A protein surface that mixes aromatic and aliphatic side chains with charged ones poses a double problem: a binder must cover the nonpolar groups without stranding the polar ones away from water. The site examined here, formed from strands and loops of a von Hippel-Lindau disease tumour suppressor beta domain-containing protein from Actinoplanes, was such a surface. All structures and changes in binding came from computational evaluation of predicted interfaces, and none was measured.

The target sequence was: MKTRRMMGTAAVGVVVAVIATTQGGASAASAGFSYTGVSPSPCGRALVSQSGDDTKVPLDITNDTAEPIGLAWRDFTGKRSQFRTIAAGDSVETSLTYRKHVWEVTDKAGKCLRLFVINTTATSASIVLN

The starting design, a 65-residue minibinder, was: MLENMTLEEALEIIFSRSPNGEEKFERYLRAGEFGEDPTEEQKAAIRVLARNMDAFERESKRRSR

Modelled complex:
């Protein structure tokens, strides 16, 4: 959203030319999460995995924090399926997921921190918590 | 009893007793379908493994070497 640096001329006013792009694999960051190939949602959303897309999406999750985190899949009815606890500094990868699937990242106590939906354009996905 | 199926039983049903069991489980994850002519035992095993996807993936990798 900061386009003034890209123009090379500093002006007092800020003109942001945010190009909403269809860049597959583009990295994004928010509040301790970096991610590609997925779209974040707040934990209170009633998201469920959707079927119907044949495309498997390799999903990597990295815990770059000092505490364990949890990873769970939300099934087609929205129930949590605990997948893994990820120790501090560790990563997990799975190839059992598809576009439109919903994953839940939790703290060590199982409290949801963020939901992620595998994008309909993704060919791979990555989530990093730091 | 199918509603009391253990994880170990589900793994055995899918990987050892069901022709194309792995493909049937992956079809369920992909399409929400159990495939052609699923037995009740196969459906129950798939539901158990859908709640234990990490176990399914570990066993699949173990068998693939």
């Amino acid at each position: 959203m900061k386009t003034r640096r890209m123009m090379g001329t500093a002006a007092v006013g800020v003109v942001v030319a945010v190009i909403a792009t269809t860049q597959g694999g583009a990295s994004a960051a928010s509040a301790g999460f970096s991610y590609t190939g997925v779209s974040p949602s707040p934990c209170g959303r009633a998201l469920v995995s959707q079927s119907g897309d044949d495309t498997k999406v390799p999903l990597d999750i990295t815990n770059d924090t000092a505490e364990p985190i949890g990873l769970a899949w939300r099934d087609f009815t929205g129930k949590r399926s605990q997948f893994r606890t990820i120790a501090a500094g560790d990563s997990v990868e799975t190839s059992l997921t598809y576009r439109k699937h919903v994953w839940e990242v939790t703290d060590k106590a199982g409290k949801c921190l963020r939901l992620f939906v595998i994008n309909t354009t993704a060919t791979s996905a990555s989530i990093v918590l730091n | 009893m199918l509603e009391n199926m253990t994880l170990e039983e589900a793994l055995e049903i899918i990987f050892s007793r069901s022709p194309n069991g792995e493909e049937k489980f992956e079809r369920y994850l992909r399409a929400g379908e159990f495939g052609e002519d699923p037995t009740e035992e196969q459906k129950a095993a798939i539901r158990v493994l859908a709640r234990n996807m990490d176990a399914f993936e570990r066993e699949s990798k173990r068998r693939s070497r």

The binder's second helix lay against the target's Lys56, Leu96, Tyr98 and the loop around Gly52. Its fourth helix met the target's Phe83, Arg84 and Thr94, and both helices reached the target's Trp73. Each trial altered the running best, initially the starting design.

The first trial examined E26P + R51Q + F56I, and predicted binding was greatly diminished. Binder Glu26 had formed a salt bridge with target Lys56, Arg51 a backbone hydrogen bond to target Ser81, and Phe56 a nonpolar contact with target Leu96. The variant could not be placed reliably. Proline removes the charge and tends to disrupt helices, though its share of the loss was not isolated.

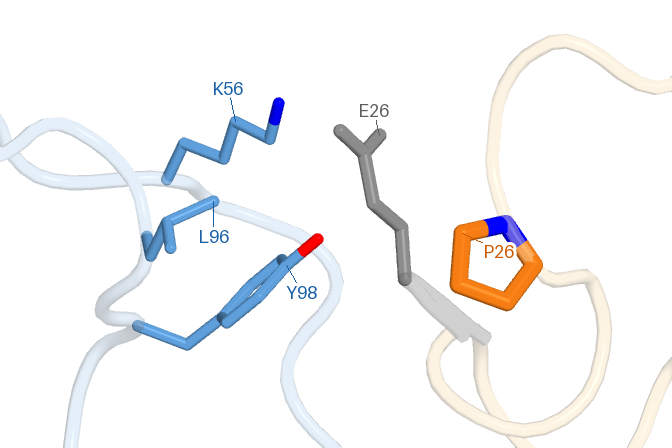
E26P, overlaid on the earlier pose near target Lys56, Leu96 and Tyr98, with the old side chain gray, the new one orange and target residues blue. Dashes in these pictures mark polar contacts in a single prediction; only those that persist from model to model count as bonds in the text.

The binder next received L29F + E57Q, and the computed outcome was a decline. Binder Leu29 had nestled among target Trp73, Leu96 and Tyr98, while Glu57 hydrogen-bonded to target Thr94 and Ser95. The new binding mode was uncertain. A rigid ring may have fitted poorly, or the neutral amide may have accepted hydrogen bonds less well than the carboxylate.

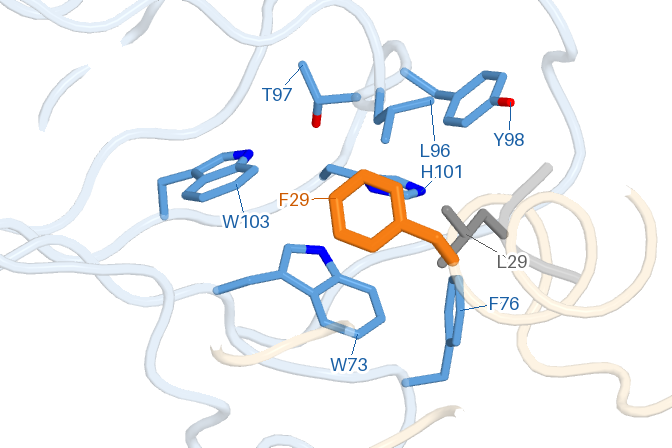
L29F near target Trp73, Leu96 and Tyr98.

With R30Y + M53V, the running best was predicted to remain much the better binder. Binder Arg30 had paired with target Asp54 and rested on Tyr98, while Met53 touched target Trp73, Phe83, Leu96 and Trp103. Tyrosine cannot supply the charge, nor valine the reach, and either might explain why no dependable pose emerged.

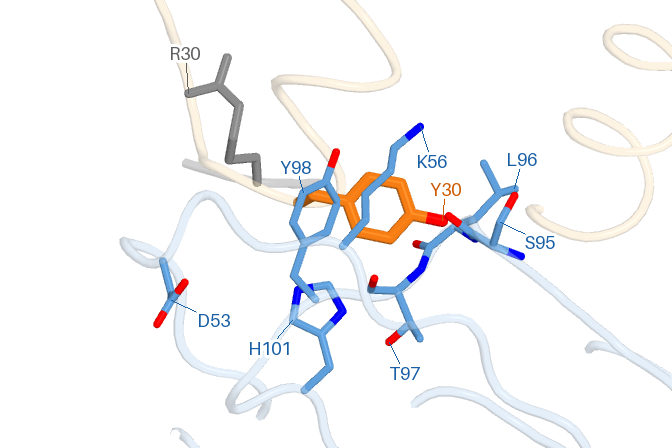
R30Y, overlaid on the earlier pose near target Lys56 and Tyr98.

When A50N + D54L was examined, modelled binding fell sharply. The backbone of binder Ala50 had bonded to target Ser81, and binder Asp54 had lain against target Phe83 while pairing with Arg84. Leucine cannot form that salt bridge, a plausible cost, although the variant's position was too uncertain to confirm it.

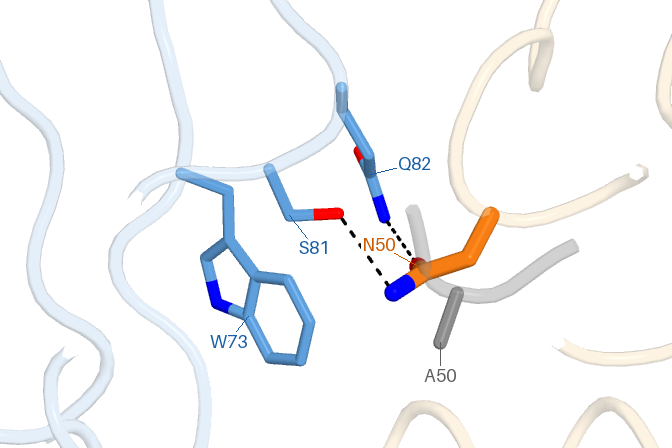
A50N near target Trp73, Ser81 and Gln82.

The single substitution M53Q produced a decline in predicted binding, with no well-defined complex. Glutamine approaches methionine in length but ends in a polar amide, which in this background may have been a poor partner for the target's aromatic cluster.

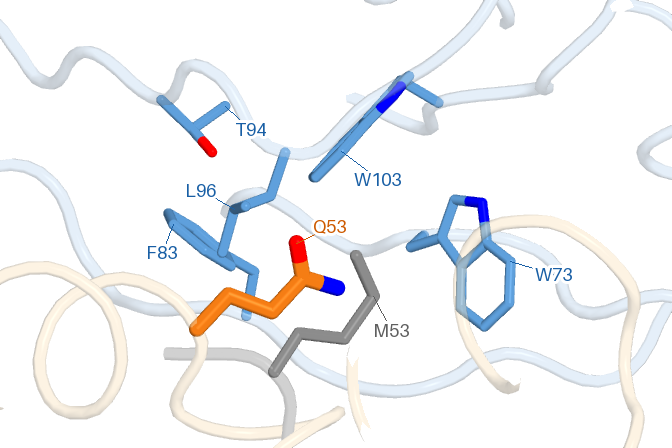
M53Q near target Trp73, Phe83, Leu96 and Trp103.

With E33R, the running best was far outperformed in the model. Neither glutamate nor arginine at this binder loop position made lasting contact with the target. Elsewhere, binder Asp54 gained packing against target Arg84, and binder Arg30 lost its backbone bond to target Gly52. These shifts hardly explained so large a gain; the charge reversal may have acted through longer-range electrostatics or loop conformation. E33R was carried forward.

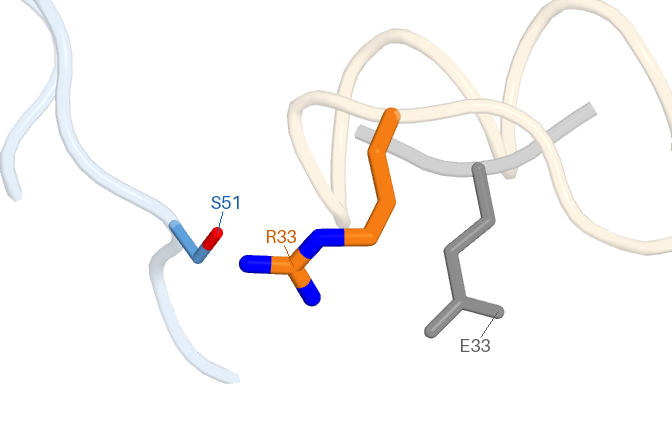
E33R with target Ser51.

The following trial examined E26R + G32K + A50F, which greatly weakened computed binding. The substitution of binder Glu26 put a positive charge where an acid had paired with target Lys56. The other two added bulk at binder Gly32, which had skimmed target Ser51 and Phe76, and at Ala50, beside target Ser81. Repulsion or crowding was conceivable, but the model settled on no arrangement.

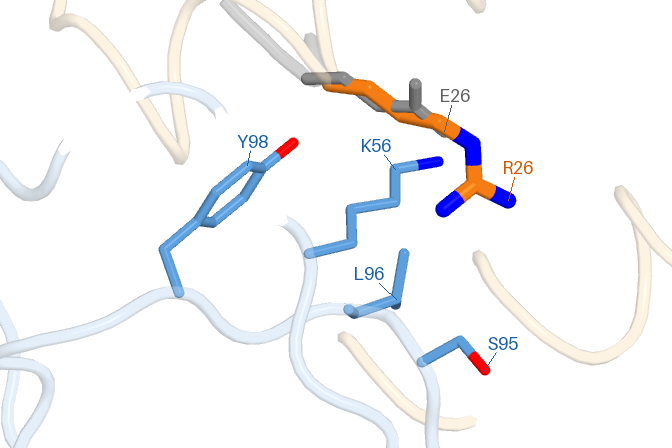
E26R, overlaid on the earlier pose near target Lys56, Leu96 and Tyr98.

The binder was then given L29F + R30I, and the predicted result was a steep decline. Both original side chains had leaned on target Tyr98, with binder Arg30 also against target Asp54. Placement again became unreliable, as in the earlier Phe29 variant, although branched, uncharged isoleucine could equally have been responsible.

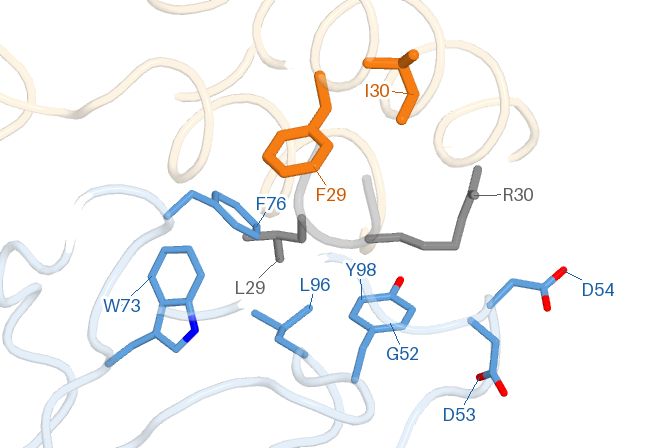
L29F and R30I, overlaid on the earlier pose near target Asp54, Trp73 and Tyr98.

Against E26D + N52Y + M53F, the running best was expected to bind far better. Binder Asp26 kept the salt bridge to target Lys56 and added a hydrogen bond to Tyr98, while Tyr52, like the asparagine before it, only grazed target Ser81. Binder Phe53 retained target Trp73, Leu96 and Trp103 but lost Phe83. That loss may have mattered, though the contacts did not account for the size of the drop.

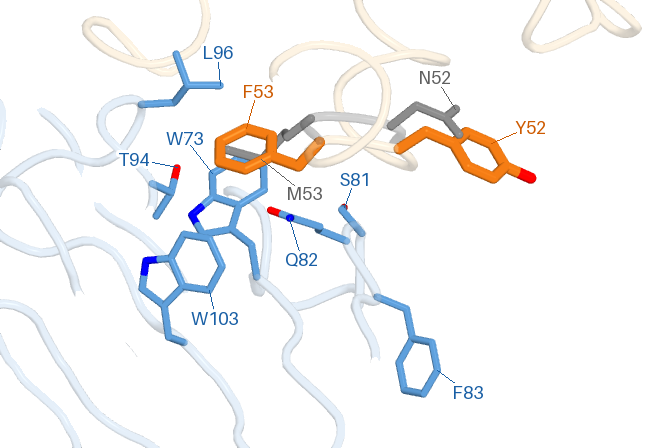
M53F and N52Y near target Trp73, Ser81, Phe83 and Trp103.

Next came R30A + M53Y, which markedly reduced predicted binding and left the pose unresolved. Alanine at binder position 30 removed the long side chain lying against target Asp54 and Tyr98. Tyrosine at position 53 brought a rigid ring to the target's aromatic cluster, where flexibility may have been preferable.

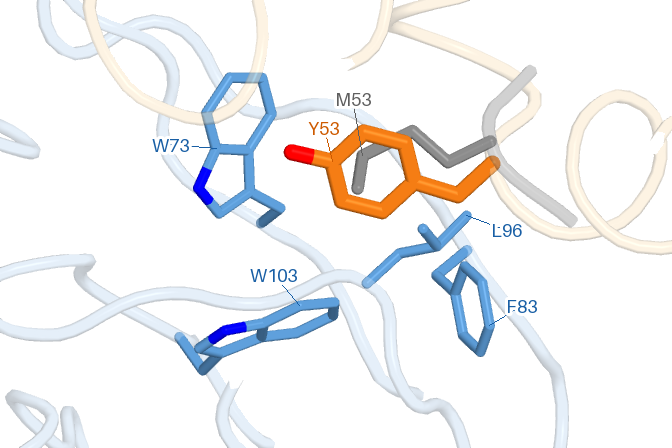
M53Y near target Trp73, Phe83, Leu96 and Trp103.

A further change, E36S + M53Q, gave an improvement in modelled binding. Binder loop position 36 stayed clear of the target, and Gln53 kept target Trp73 and Phe83 while relinquishing Leu96 and Trp103. Binder Glu26 now touched target Leu96, and Arg30 gained hydrogen bonds to the backbone of target Gly52. Packing was lost between binder Tyr28 and target Phe76, and between binder Arg30 and target Asp54. Since M53Q alone had been unfavorable, its acceptance presumably depended on Arg33, Ser36 or both. The pair was retained.

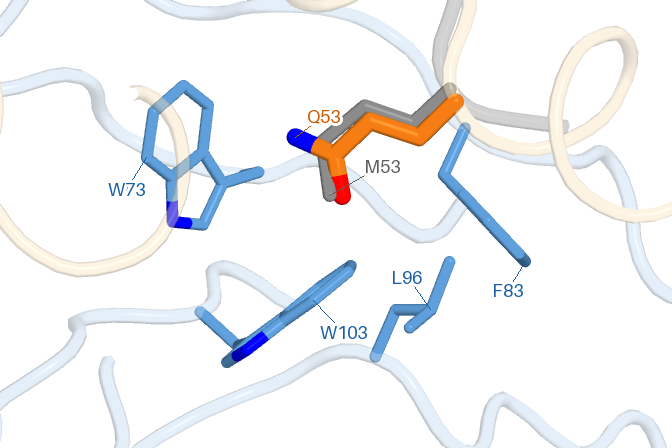
M53Q near target Trp73, Phe83, Leu96 and Trp103.

With V48I, the running best was roughly matched in predicted binding. Neither side chain at this position in the binder's third helix engaged the target. Binder Arg58 ceased to lie near the like charge of target Arg84, without evident benefit, and Val48 was kept.

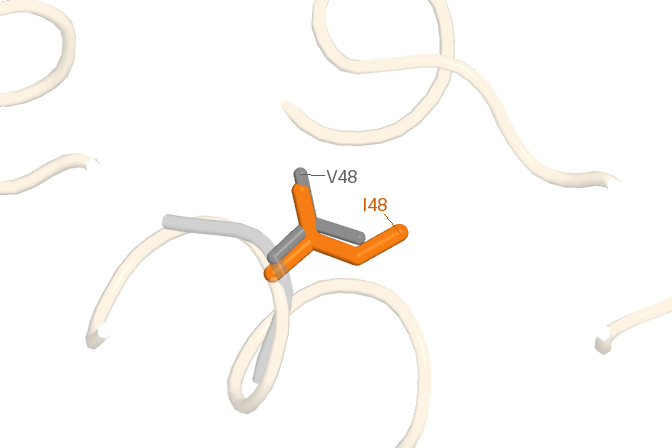
V48I, with no target residue close enough to be drawn.

When E26F + L29M + E57L was examined, computed binding was severely diminished. Binder Phe26 touched target Lys56 and Leu96 but formed no salt bridge. Binder Met29 kept target Leu96 while losing Trp73 and Tyr98, and Leu57 merely rested on target Ser95, without the former hydrogen bonds. Binder Arg30 also lost a bond to target Gly52. New packing elsewhere, including binder Phe25 on target Leu96, apparently could not compensate.

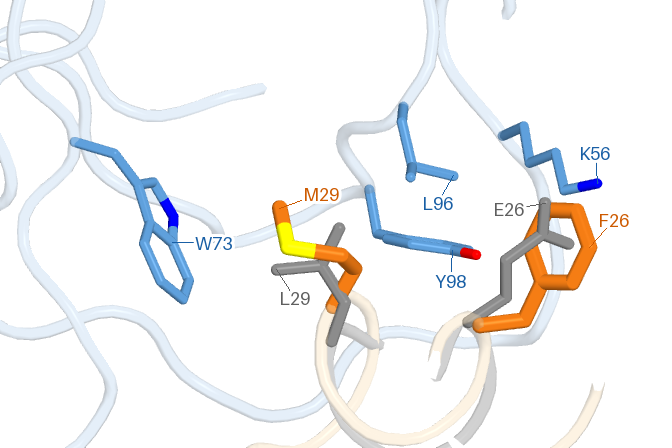
L29M and E26F near target Lys56, Trp73, Leu96 and Tyr98.

The substitution A31T brought essentially no change in predicted binding. Threonine, like alanine, only brushed target Ser51 and Phe76, so this edge position seemed to tolerate a small polar branch. Binder Arg30 regained packing on target Asp54, but the running best stood.

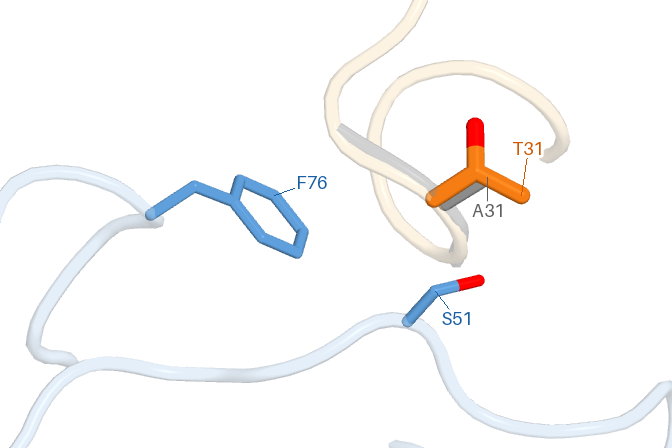
A31T near target Ser51 and Phe76.

With Y28A + A31T + P38Y, the running best was outperformed in the computed comparison. Binder position 28 lost its marginal contact with target Phe76, Thr31 remained peripheral, and loop position 38 stayed off the interface. Binder Arg30 again packed on target Asp54 and Arg58 no longer neighboured target Arg84, while binder Arg51 lost its bond to target Ser81. As A31T alone had been neutral, the gain probably involved Y28A or P38Y, by a route the contacts did not reveal. All three were carried forward.

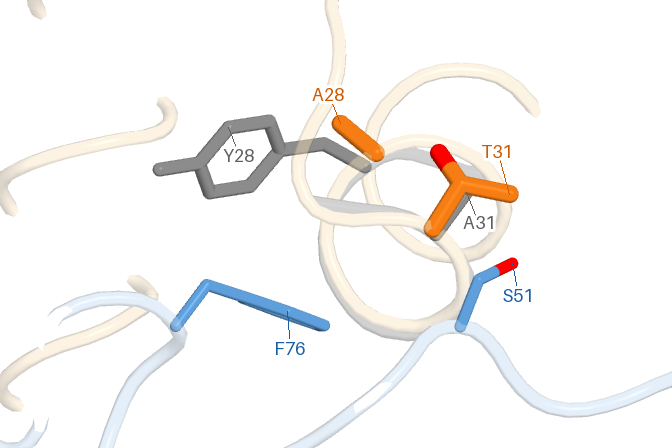
A31T and Y28A near target Ser51 and Phe76.

The combination A28Y + T31R + S36D was then examined, and predicted binding was greatly diminished. Binder Tyr28 packed on target Phe76, Arg31 grazed only target Ser51, and Asp36 made no persistent contact. Binder Leu29 gained a backbone bond to target His101, but Arg30 lost its own, along with packing and a hydrogen bond at target Gly52. Disturbance of Arg30, or the return of an acid to the binder's loop, may have contributed.

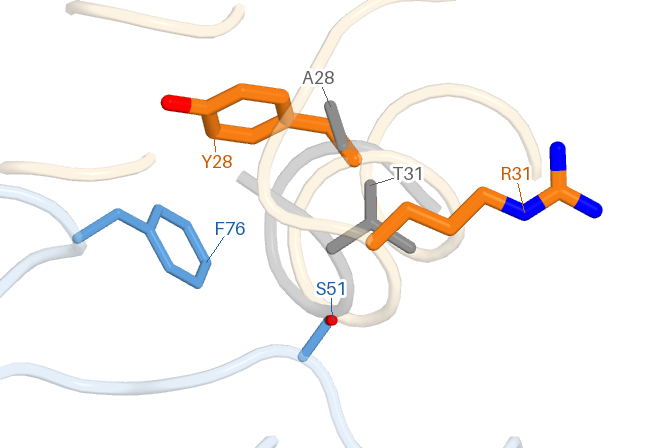
T31R and A28Y near target Ser51 and Phe76.

The best design overall carried Y28A + A31T + E33R + E36S + P38Y + M53Q. It had a confidently modelled interface and was predicted to bind far better than the starting design.

Its sequence was: MLENMTLEEALEIIFSRSPNGEEKFERALRTGRFGSDYTEEQKAAIRVLARNQDAFERESKRRSR

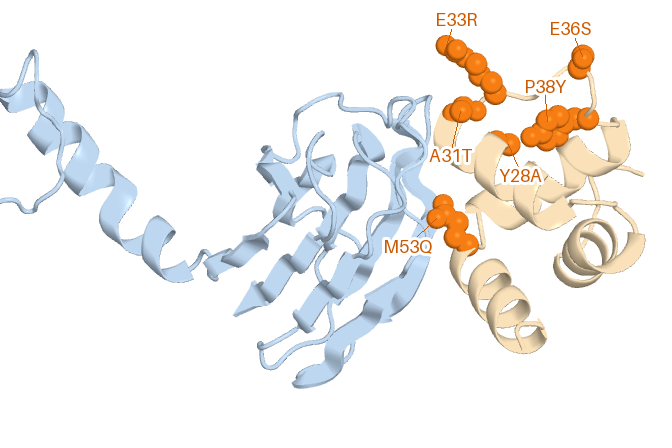
The final complex, with the target pale blue, the binder pale orange and side chains that differ from the start as orange spheres.

The predictions favored a nonpolar centre bordered by matched polar groups. On the binder's second helix, this meant Glu26 paired with target Lys56, Leu29 among target Trp73, Leu96 and Tyr98, and a long, basic Arg30 along target Gly52, Asp54 and Tyr98. On the fourth helix, it meant a flexible, unbranched residue at position 53 against target Trp73 and Phe83, with glutamine succeeding only in the altered loop background. Binder Asp54 supplied an acid for target Arg84, Phe56 covered target Leu96, and Glu57 accepted hydrogen bonds from target Thr94 and Ser95.

Variants with aromatic rings at binder positions 29, 30 or 53, or without the acids at 26, 54 or 57, were all disfavored, although these substitutions were tested only in combinations. Outside the contact surface, the predictions favored avoiding acids in the binder's loop, most clearly at position 33 and tentatively at 36.